Target, large ribosomal subunit protein bL21 from the Terrabacteria group: MFAIIETGGKQILVKEGQTIFIEKIEGQEGSTVKFDKVLLVGEKIGKPYLEKAYVEGVIQKQGKSKKIIVYRHNAKSTHKRKLGHRQPYTRVEVKKIVG

Starting design, an 80-residue minibinder: GFEDFEEIEKALEKIERRLEELLKRPQSPMAQALYAQVKDAKEIVREYSDDEDIAQVIKETAETMEEALEYLMKRIEANQ

The two are predicted to dock like this:
Amino acid sequence: MFAIIETGGKQILVKEGQTIFIEKIEGQEGSTVKFDKVLLVGEKIGKPYLEKAYVEGVIQKQGKSKKIIVYRHNAKSTHKRKLGHRQPYTRVEVKKIVG
Amino acid sequence: GFEDFEEIEKALEKIERRLEELLKRPQSPMAQALYAQVKDAKEIVREYSDDEDIAQVIKETAETMEEALEYLMKRIEANQ
Repeated sequence: MFAIIETGGKQILVKEGQTIFIEKIEGQEGSTVKFDKVLLVGEKIGKPYLEKAYVEGVIQKQGKSKKIIVYRHNAKSTHKRKLGHRQPYTRVEVKKIVG
Repeated sequence: GFEDFEEIEKALEKIERRLEELLKRPQSPMAQALYAQVKDAKEIVREYSDDEDIAQVIKETAETMEEALEYLMKRIEANQ
């Protein structure tokens, strides 16, 4: 059974037991989080949200990408547009889909 | 399953192409969400290619997307 949640301005397809990589949310590692912006559960489609649906997960890791991309000195090799702009992320294990 | 980033990228590209074809017609929110998600996953793979933990998460995501895409295709066929 699938669900689609909205978090961090993105729509994410999830399944119970799946680990997902999302935009950072508040919470300590090991804590439970509830996603109540649910667009779809199984065959039910929200308008735009299923008001009685939610997804519960457990925060596994609060992380961030390597902040600095090391580049070699080169007259035309500048791929630093994303340097220092990588988003913090949260890794969540999906525990329960209710809806 | 997928064994490395190259295989993950190839799987994501296949999913993306299938969704692009599907989206030539009016589609459900599920198809639209999958398309946005696959594009995001491709960027994550490129930016975090040296992170084995993130690679595992994206591998699981690609597998779930493949399952969801097959489900979606079957639902569309059943409703036509």

The site is mostly a surface of β-strands, where the target's hydrophobic Phe2, Ile4, Leu13 and Phe21 lie among polar and charged residues such as Lys10, Lys15 and Gln18. The binder meets it with helices 2 and 3 and the loop between them. All structures and binding effects here are computed, so however plausible they seem, none has been measured.

## Round 1: R75K

Of the starting design and its R75K variant, neither is predicted to be the better binder. Arg75, on helix 3, forms a salt bridge with target Glu43, and lysine keeps it. Either positive side chain seems to serve. A new bridge from binder Asp50 to target Lys82 brings no evident benefit, and the starting sequence remains the working design.

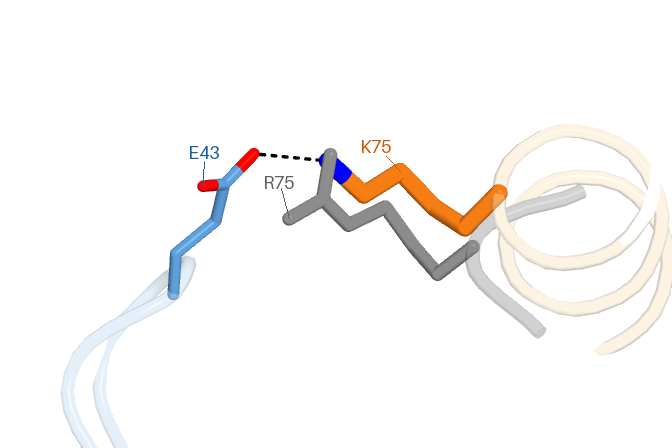
R75K beside target Glu43, with the old side chain gray, the new one orange and target residues blue, as in every close-up. Each close-up shows one of several predicted models, with close polar atoms joined by dashes; a bond that most other predictions lack is treated as absent in the text.

## Round 2: P29L, E47A and Y48N

Relative to the working design, P29L, E47A and Y48N together make a better predicted binder. On helix 2, Pro29 rests on target Ile45, whereas leucine reaches target Ile4 and Leu39, a natural hydrophobic match. Glu47 only grazes target Arg86, while alanine sits against target Lys66.

In the loop, asparagine retains Tyr48's contact with target Ser65 and adds packing and a hydrogen bond to the backbone of Lys66. Binder Met30 loses target Ile4. The credit cannot be divided, and all three changes are carried forward.

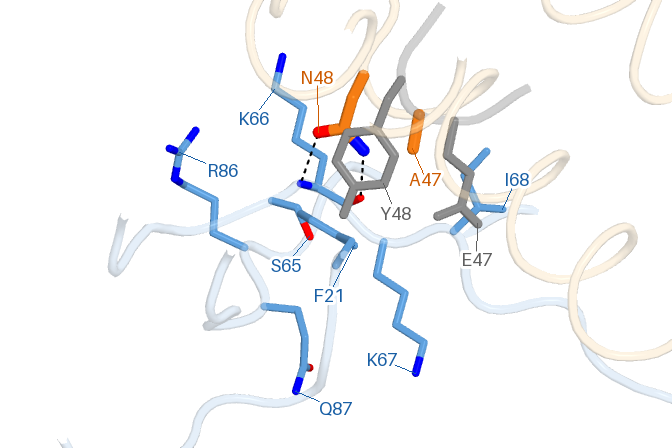
Y48N and E47A near target Ser65, Lys66 and Arg86.

## Round 3: A47Q, N48H and D53W

Summed up briefly, the prediction for A47Q, N48H and D53W is much worse. The variant cannot be placed on the target with confidence, so its contacts are unknown. The changes replace both binder residues that lie against target Lys66, and tryptophan cannot reproduce the salt bridge from Asp53, on helix 3, to target Lys61. Any of these could matter, and the set is dropped.

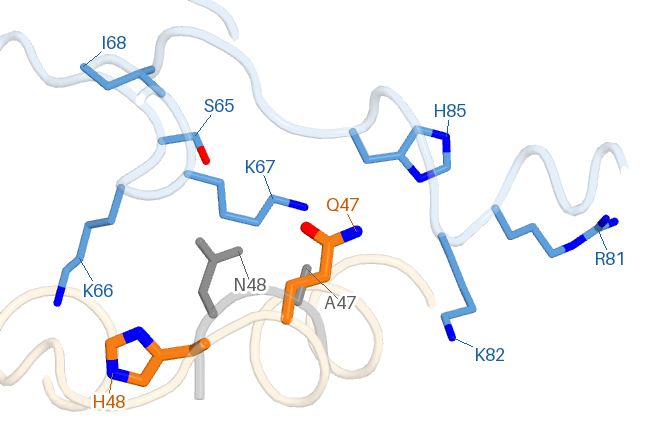
A47Q and N48H by the target stretch from Ser65 to Ile68.

## Round 4: R46Y

If R46Y is introduced, the computed verdict for binding is essentially no change. Arg46, on helix 2, has no lasting partner, while the tyrosine ring lies against target Ile68. An added hydrophobic contact need not improve a design, and Arg46 stays.

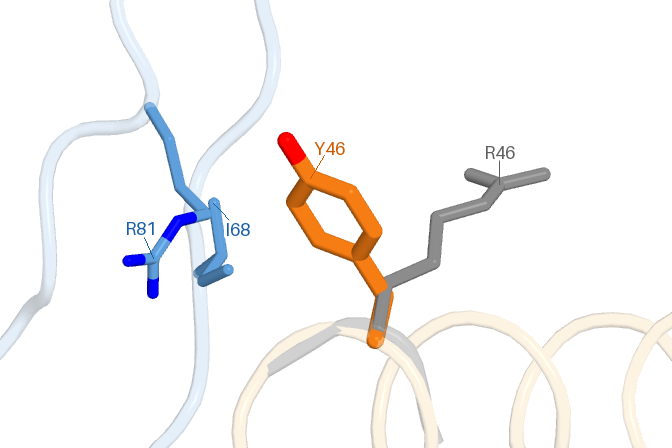
R46Y with target Ile68 and Arg81.

## Round 5: N48A

Between the working design and the N48A variant, the better predicted binder is the working design. Binder Asn48 contacts target Ser65 and Lys66 and hydrogen-bonds to the Lys66 backbone. Alanine has no side-chain amide and only brushes Lys66. This single change suggests that the asparagine helps secure the loop, and it is retained.

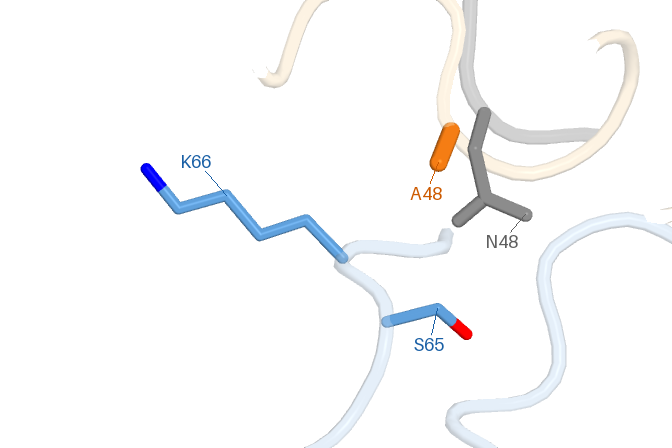
N48A opposite target Ser65 and Lys66.

## Round 6: A68Q

Compared with the working design, A68Q makes a far poorer binder in the model. Ala68, on helix 3, nestles against target Phe2 and Leu13. Glutamine keeps both contacts and adds a hydrogen bond to target Gln18, while binder Thr61 gains one to the backbone of target Thr19.

However, binder Ile54, Val57 and Glu67 lose their packing on target Phe21, Ile20 and Phe2, respectively. The larger side chain probably disturbs the seating of the whole helix. Ala68 stays.

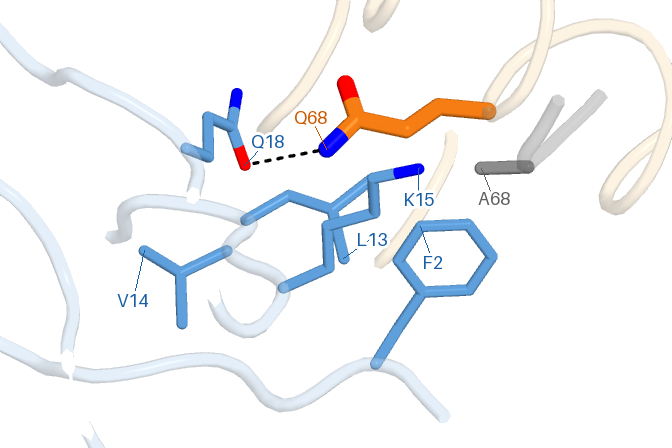
A68Q among target Phe2, Leu13 and Gln18.

## Round 7: A33V

In a word, the forecast for A33V is better. Ala33, on helix 2, scarcely reaches target Ile4 and Gln11. Valine's two extra methyl groups bring it against both, and against target Ile12, apparently filling spare room. Binder Thr64 also gains a hydrogen bond to target Gln18. Val33 joins the working design.

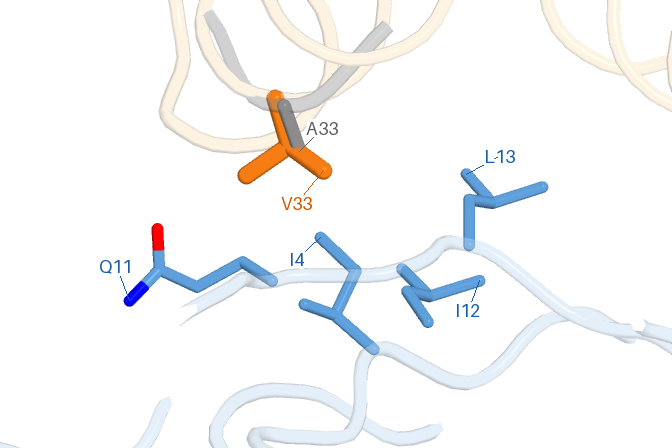
A33V facing target Ile4, Gln11 and Ile12.

## Round 8: L29F, L34K and I44L

With L29F, L34K and I44L introduced, the predicted verdict is severe impairment. No reliable bound arrangement emerges. In the working design, Leu29 contacts target Ile4, Leu34 contacts target Leu13, and Ile44 has no consistent partner. Putting a charge beside Leu13 is a plausible cause, as is crowding by the new ring, but the changes are not separated. None is kept.

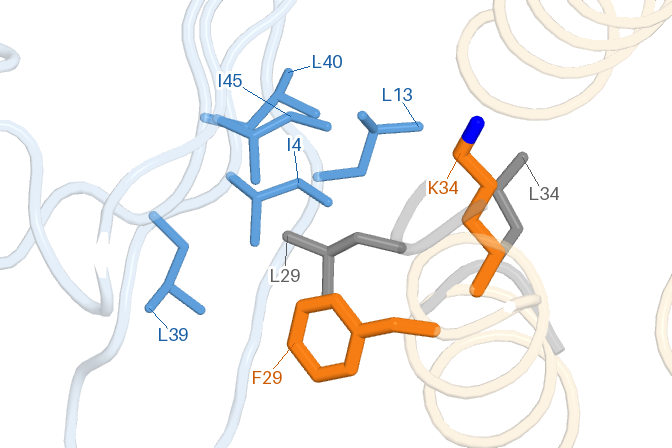
L29F and L34K near target Ile4, Leu13 and Leu39.

## Round 9: K14D, K24R and E60N

Of the working design and the variant with K14D, K24R and E60N, neither is expected to bind better. Binder positions 14 and 24, on helix 1, make no sustained target contact before or after. On helix 3, Glu60 hydrogen-bonds to both the backbone and side chain of target Thr19, and asparagine keeps only the backbone bond. Binder Thr64 also loses its packing on target Phe2 and its bond to Gln18. These losses appear tolerable, but the working design stands.

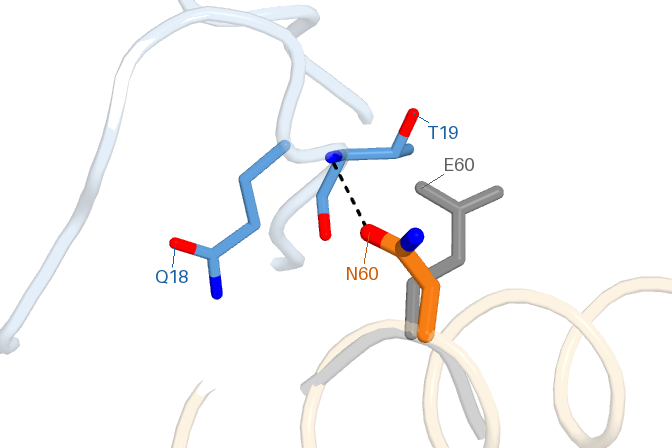
E60N beside target Gln18 and Thr19.

## Round 10: A47Q

Relative to the working design, A47Q gives an equivalent predicted binder. Contact at this helix 2 position shifts from target Lys66 to Lys67. Binder Asp50 takes up packing on Lys66, and binder Ile54 loses target Ser65. Since glutamine is tolerated here, N48H and D53W become the likelier causes of the setback in round 3. Ala47 remains.

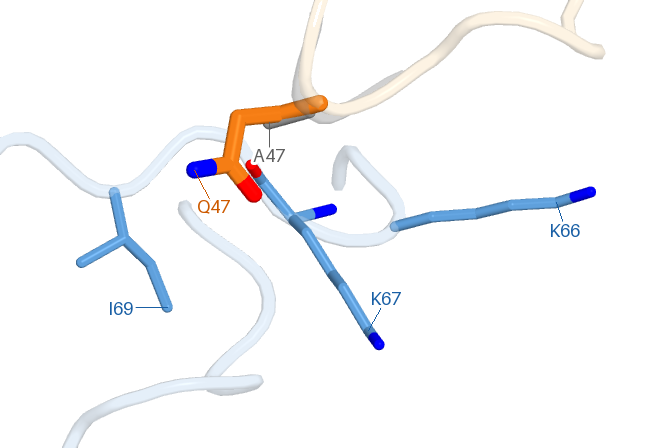
A47Q next to target Lys66 and Lys67.

## Round 11: E60Q

The one-word prediction for E60Q is neutral. Like asparagine, glutamine at binder position 60 keeps the hydrogen bond to the backbone of target Thr19 and gives up the one to its side chain. Neither that second bond nor the negative charge seems necessary. The change is not adopted.

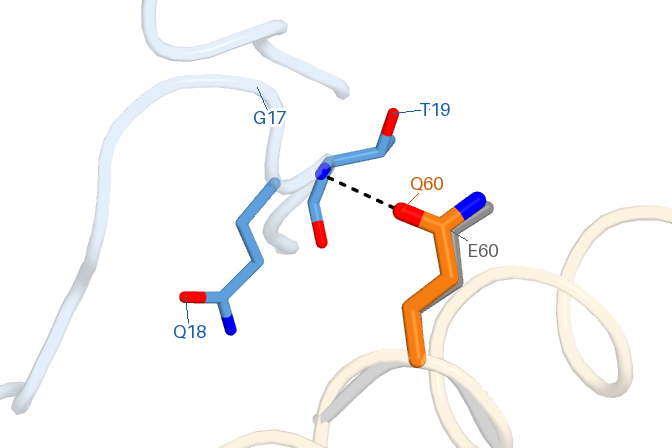
E60Q alongside target Gly17, Gln18 and Thr19.

## Round 12: D53E, E60H and A68I

If D53E, E60H and A68I are made together, the modelled verdict is impairment. Binder Asp53 bridges to target Lys61 and Arg91, but glutamate here holds only Lys61. His60 loses both bonds to target Thr19. The binder's new Ile68 touches target Leu13 but no longer Phe2.

Binder Val33 and Ile58 gain packing, while Val57 and Thr64 lose contacts. The result fits a shortage of room at position 68, though the lost polar interactions could also explain it. All three changes are discarded.

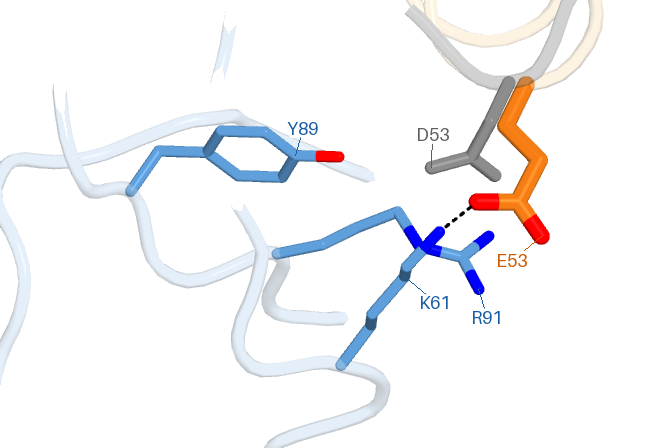
D53E with target Lys61, Tyr89 and Arg91.

## Round 13: M30F, L34M and Q37I

Between the working design and the variant with M30F, L34M and Q37I, the working design is predicted to bind far better. All three positions lie on helix 2. Phe30 adds target Ile4 to methionine's contacts with Phe2, Leu13 and Leu40, but Met34 only skims target Leu13, which leucine sits against. Ile37 contacts target Gln11, Ile12 and Leu13, yet cannot make glutamine's hydrogen bond to the Leu13 backbone.

Binder Leu29, Val33 and Ala68 each lose a hydrophobic partner as well. The new packing may displace the old while leaving a backbone group unpaired. The set is dropped.

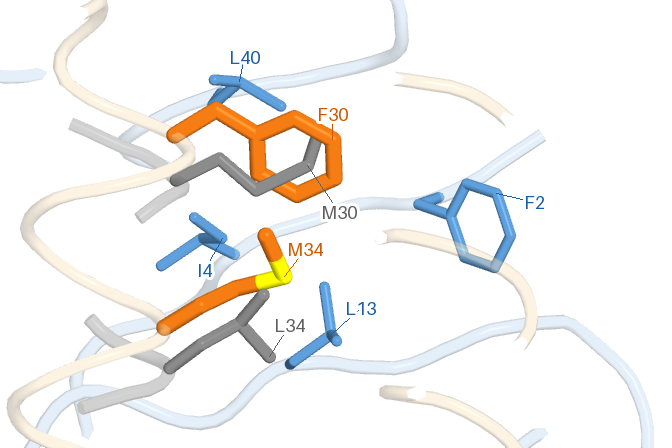
M30F and L34M against target Phe2, Ile4, Leu13 and Leu40.

## Round 14: I44M

Set against the working design, I44M makes a better binder by prediction. Ile44, on helix 2, has no stable target contact, and methionine only lightly touches target Ser65 and Lys66. Its longer, flexible side chain may fit more easily, but these contacts do not really explain the gain. Met44 is carried forward.

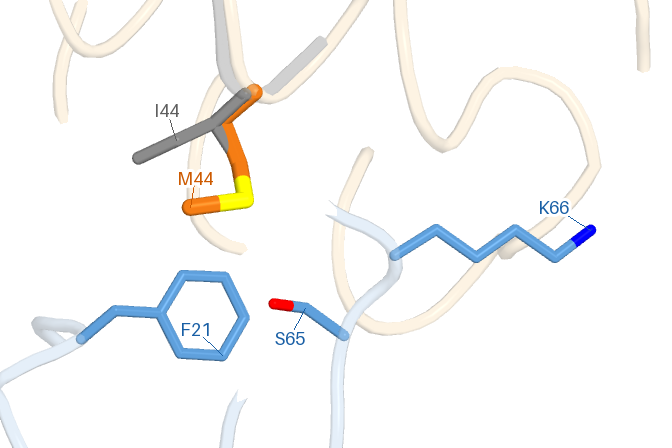
I44M near target Phe21, Ser65 and Lys66.

## Round 15: Q37F, N48Q and E67Q

In short, the computed result of Q37F, N48Q and E67Q is much worse. Binder Phe37 still lies on target Ile12 and Leu13 but cannot bond to the Leu13 backbone. Gln48, one methylene longer than asparagine, loses the backbone bond to target Lys66. On helix 3, Gln67 exchanges a salt bridge with target Lys15 for a hydrogen bond and leaves target Phe2.

Binder Leu29 and Met30 also lose hydrophobic contacts. With three polar interactions altered at once, no single change can be blamed, and none is kept.

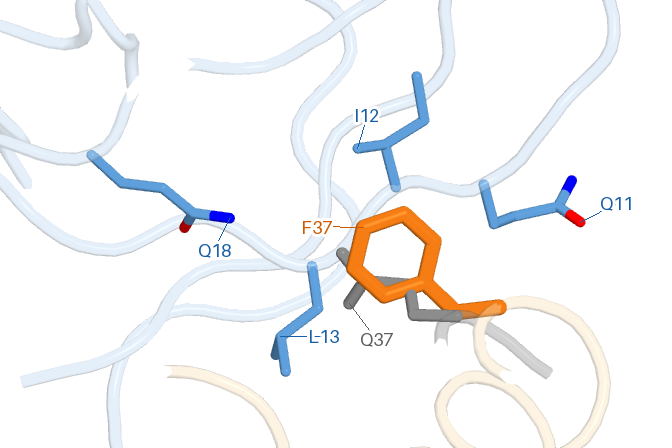
Q37F beside target Gln11, Ile12 and Leu13.

## Round 16: A68E

If A68E is introduced, the expected verdict is a large impairment. Glutamate touches target Phe2 and Leu13 just as alanine does, but brings a charge to a hydrophobic patch. Contacts shift around it: binder Met30 trades target Phe2 for Ile4, and binder Glu60 loses a bond to target Thr19. Uncharged glutamine also fares badly here, so bulk is a likely shared problem, perhaps compounded by polarity. Ala68 stays.

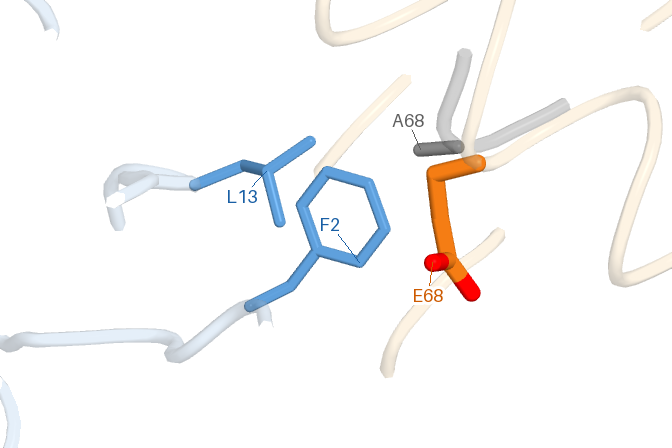
A68E against target Phe2 and Leu13.

## Round 17: D53E, E60Q and T64I

Of the working design and the variant with D53E, E60Q and T64I, the better predicted binder is the variant. Along helix 3, Glu53 keeps the salt bridges to target Lys61 and Arg91, though it loses aspartate's hydrogen bond to Tyr89. Gln60 gives up the side chain of target Thr19 but bonds to the backbones of both Gly17 and Thr19, and rests on Gln18.

Thr64 touches target Phe2, Lys15 and Gln18 and hydrogen-bonds to Gln18, whereas isoleucine simply packs against Gln18. Binder Ala47 gains a contact, and Ile54 and Val57 lose some. E60Q alone is neutral in round 11, so the predicted gain probably involves the other changes or their combination. All three enter the working design.

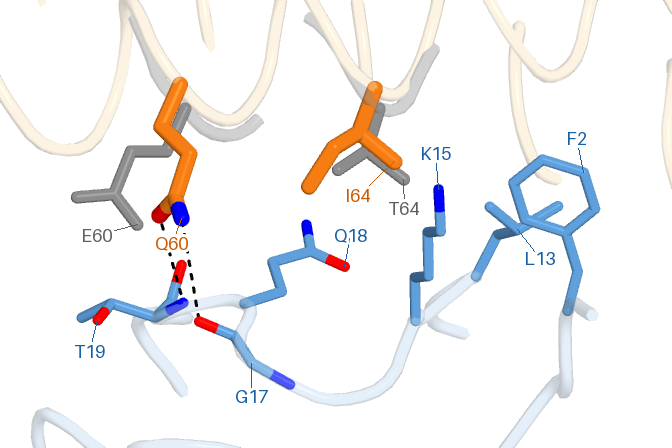
T64I and E60Q by target Gly17, Gln18 and Thr19.

## Round 18: I64A

Relative to the working design, I64A makes a poorer predicted binder. Binder Ile64 lies against target Gln18, while alanine makes only glancing contact with Phe2, Lys15 and Gln18. Binder Met30 also loses target Leu40. This position seems to need enough bulk to reach the target, although the comparison does not rank isoleucine against threonine. Ile64 is retained.

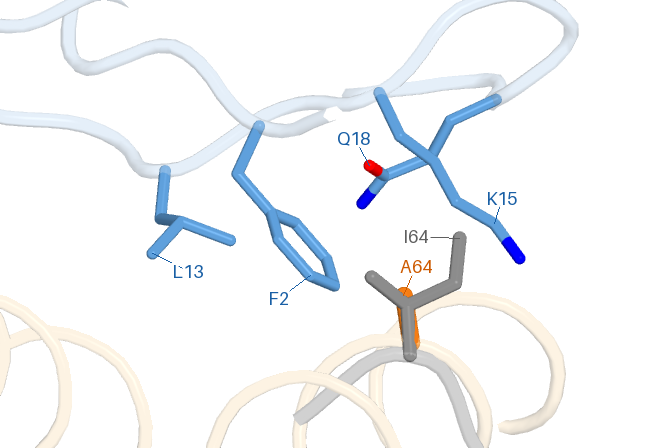
I64A near target Phe2, Lys15 and Gln18.

## What the target wants

The best design overall comes from round 17 and carries P29L, A33V, I44M, E47A, Y48N, D53E, E60Q and T64I. It is predicted to bind far better than the starting design, with a confidently modelled interface.

Final sequence: GFEDFEEIEKALEKIERRLEELLKRPQSLMAQVLYAQVKDAKEMVRANSDDEEIAQVIKQTAEIMEEALEYLMKRIEANQ

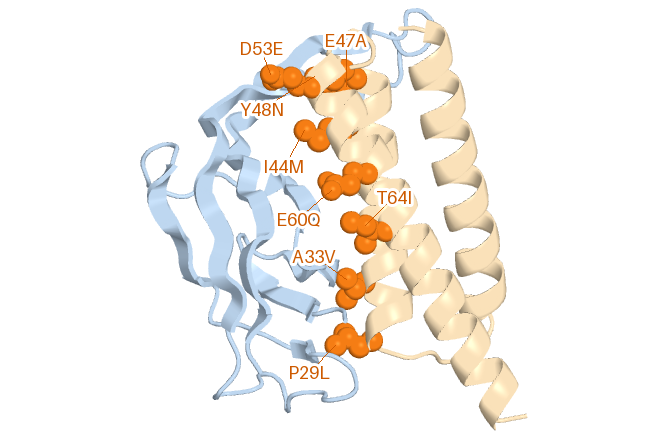
The whole final complex, with the target pale blue, the binder pale orange and side chains that differ from the start as orange spheres.

The predictions favor closely fitted hydrophobic side chains over target Phe2, Ile4 and Leu13, supplied by binder Leu29, Met30, Val33, Leu34, Ala68 and Tyr71. Size matters by position: valine is preferred to alanine at 33 and isoleucine to alanine at 64, while 68 does best as alanine. Target Phe21 is covered in the final model by binder Met44, Ile54, Val57 and Ile58.

They also favor polar side chains that reach the target's backbone: binder Gln37 to Leu13, Asn48 to Lys66, and Gln60 to Gly17 and Thr19. Only Asn48 is supported by a single change that removes the bond, and position 60 also accepts glutamate or asparagine.

Complementary charges complete the modelled interface. Binder Asp40, Asp50 and Glu67 pair with target Lys10, Lys66 and Lys15, respectively, and binder Glu53 with target Lys61 and Arg91. Arginine or lysine at binder position 75 meets target Glu43, while positions 46 and 47 allow some latitude.

The predictions argue most clearly against large polar or charged residues at binder position 68, and against trimming 48 or 64 to alanine. On evidence from combined changes only, they also discourage replacing Leu34 or putting a hydrophobic residue in place of Gln37.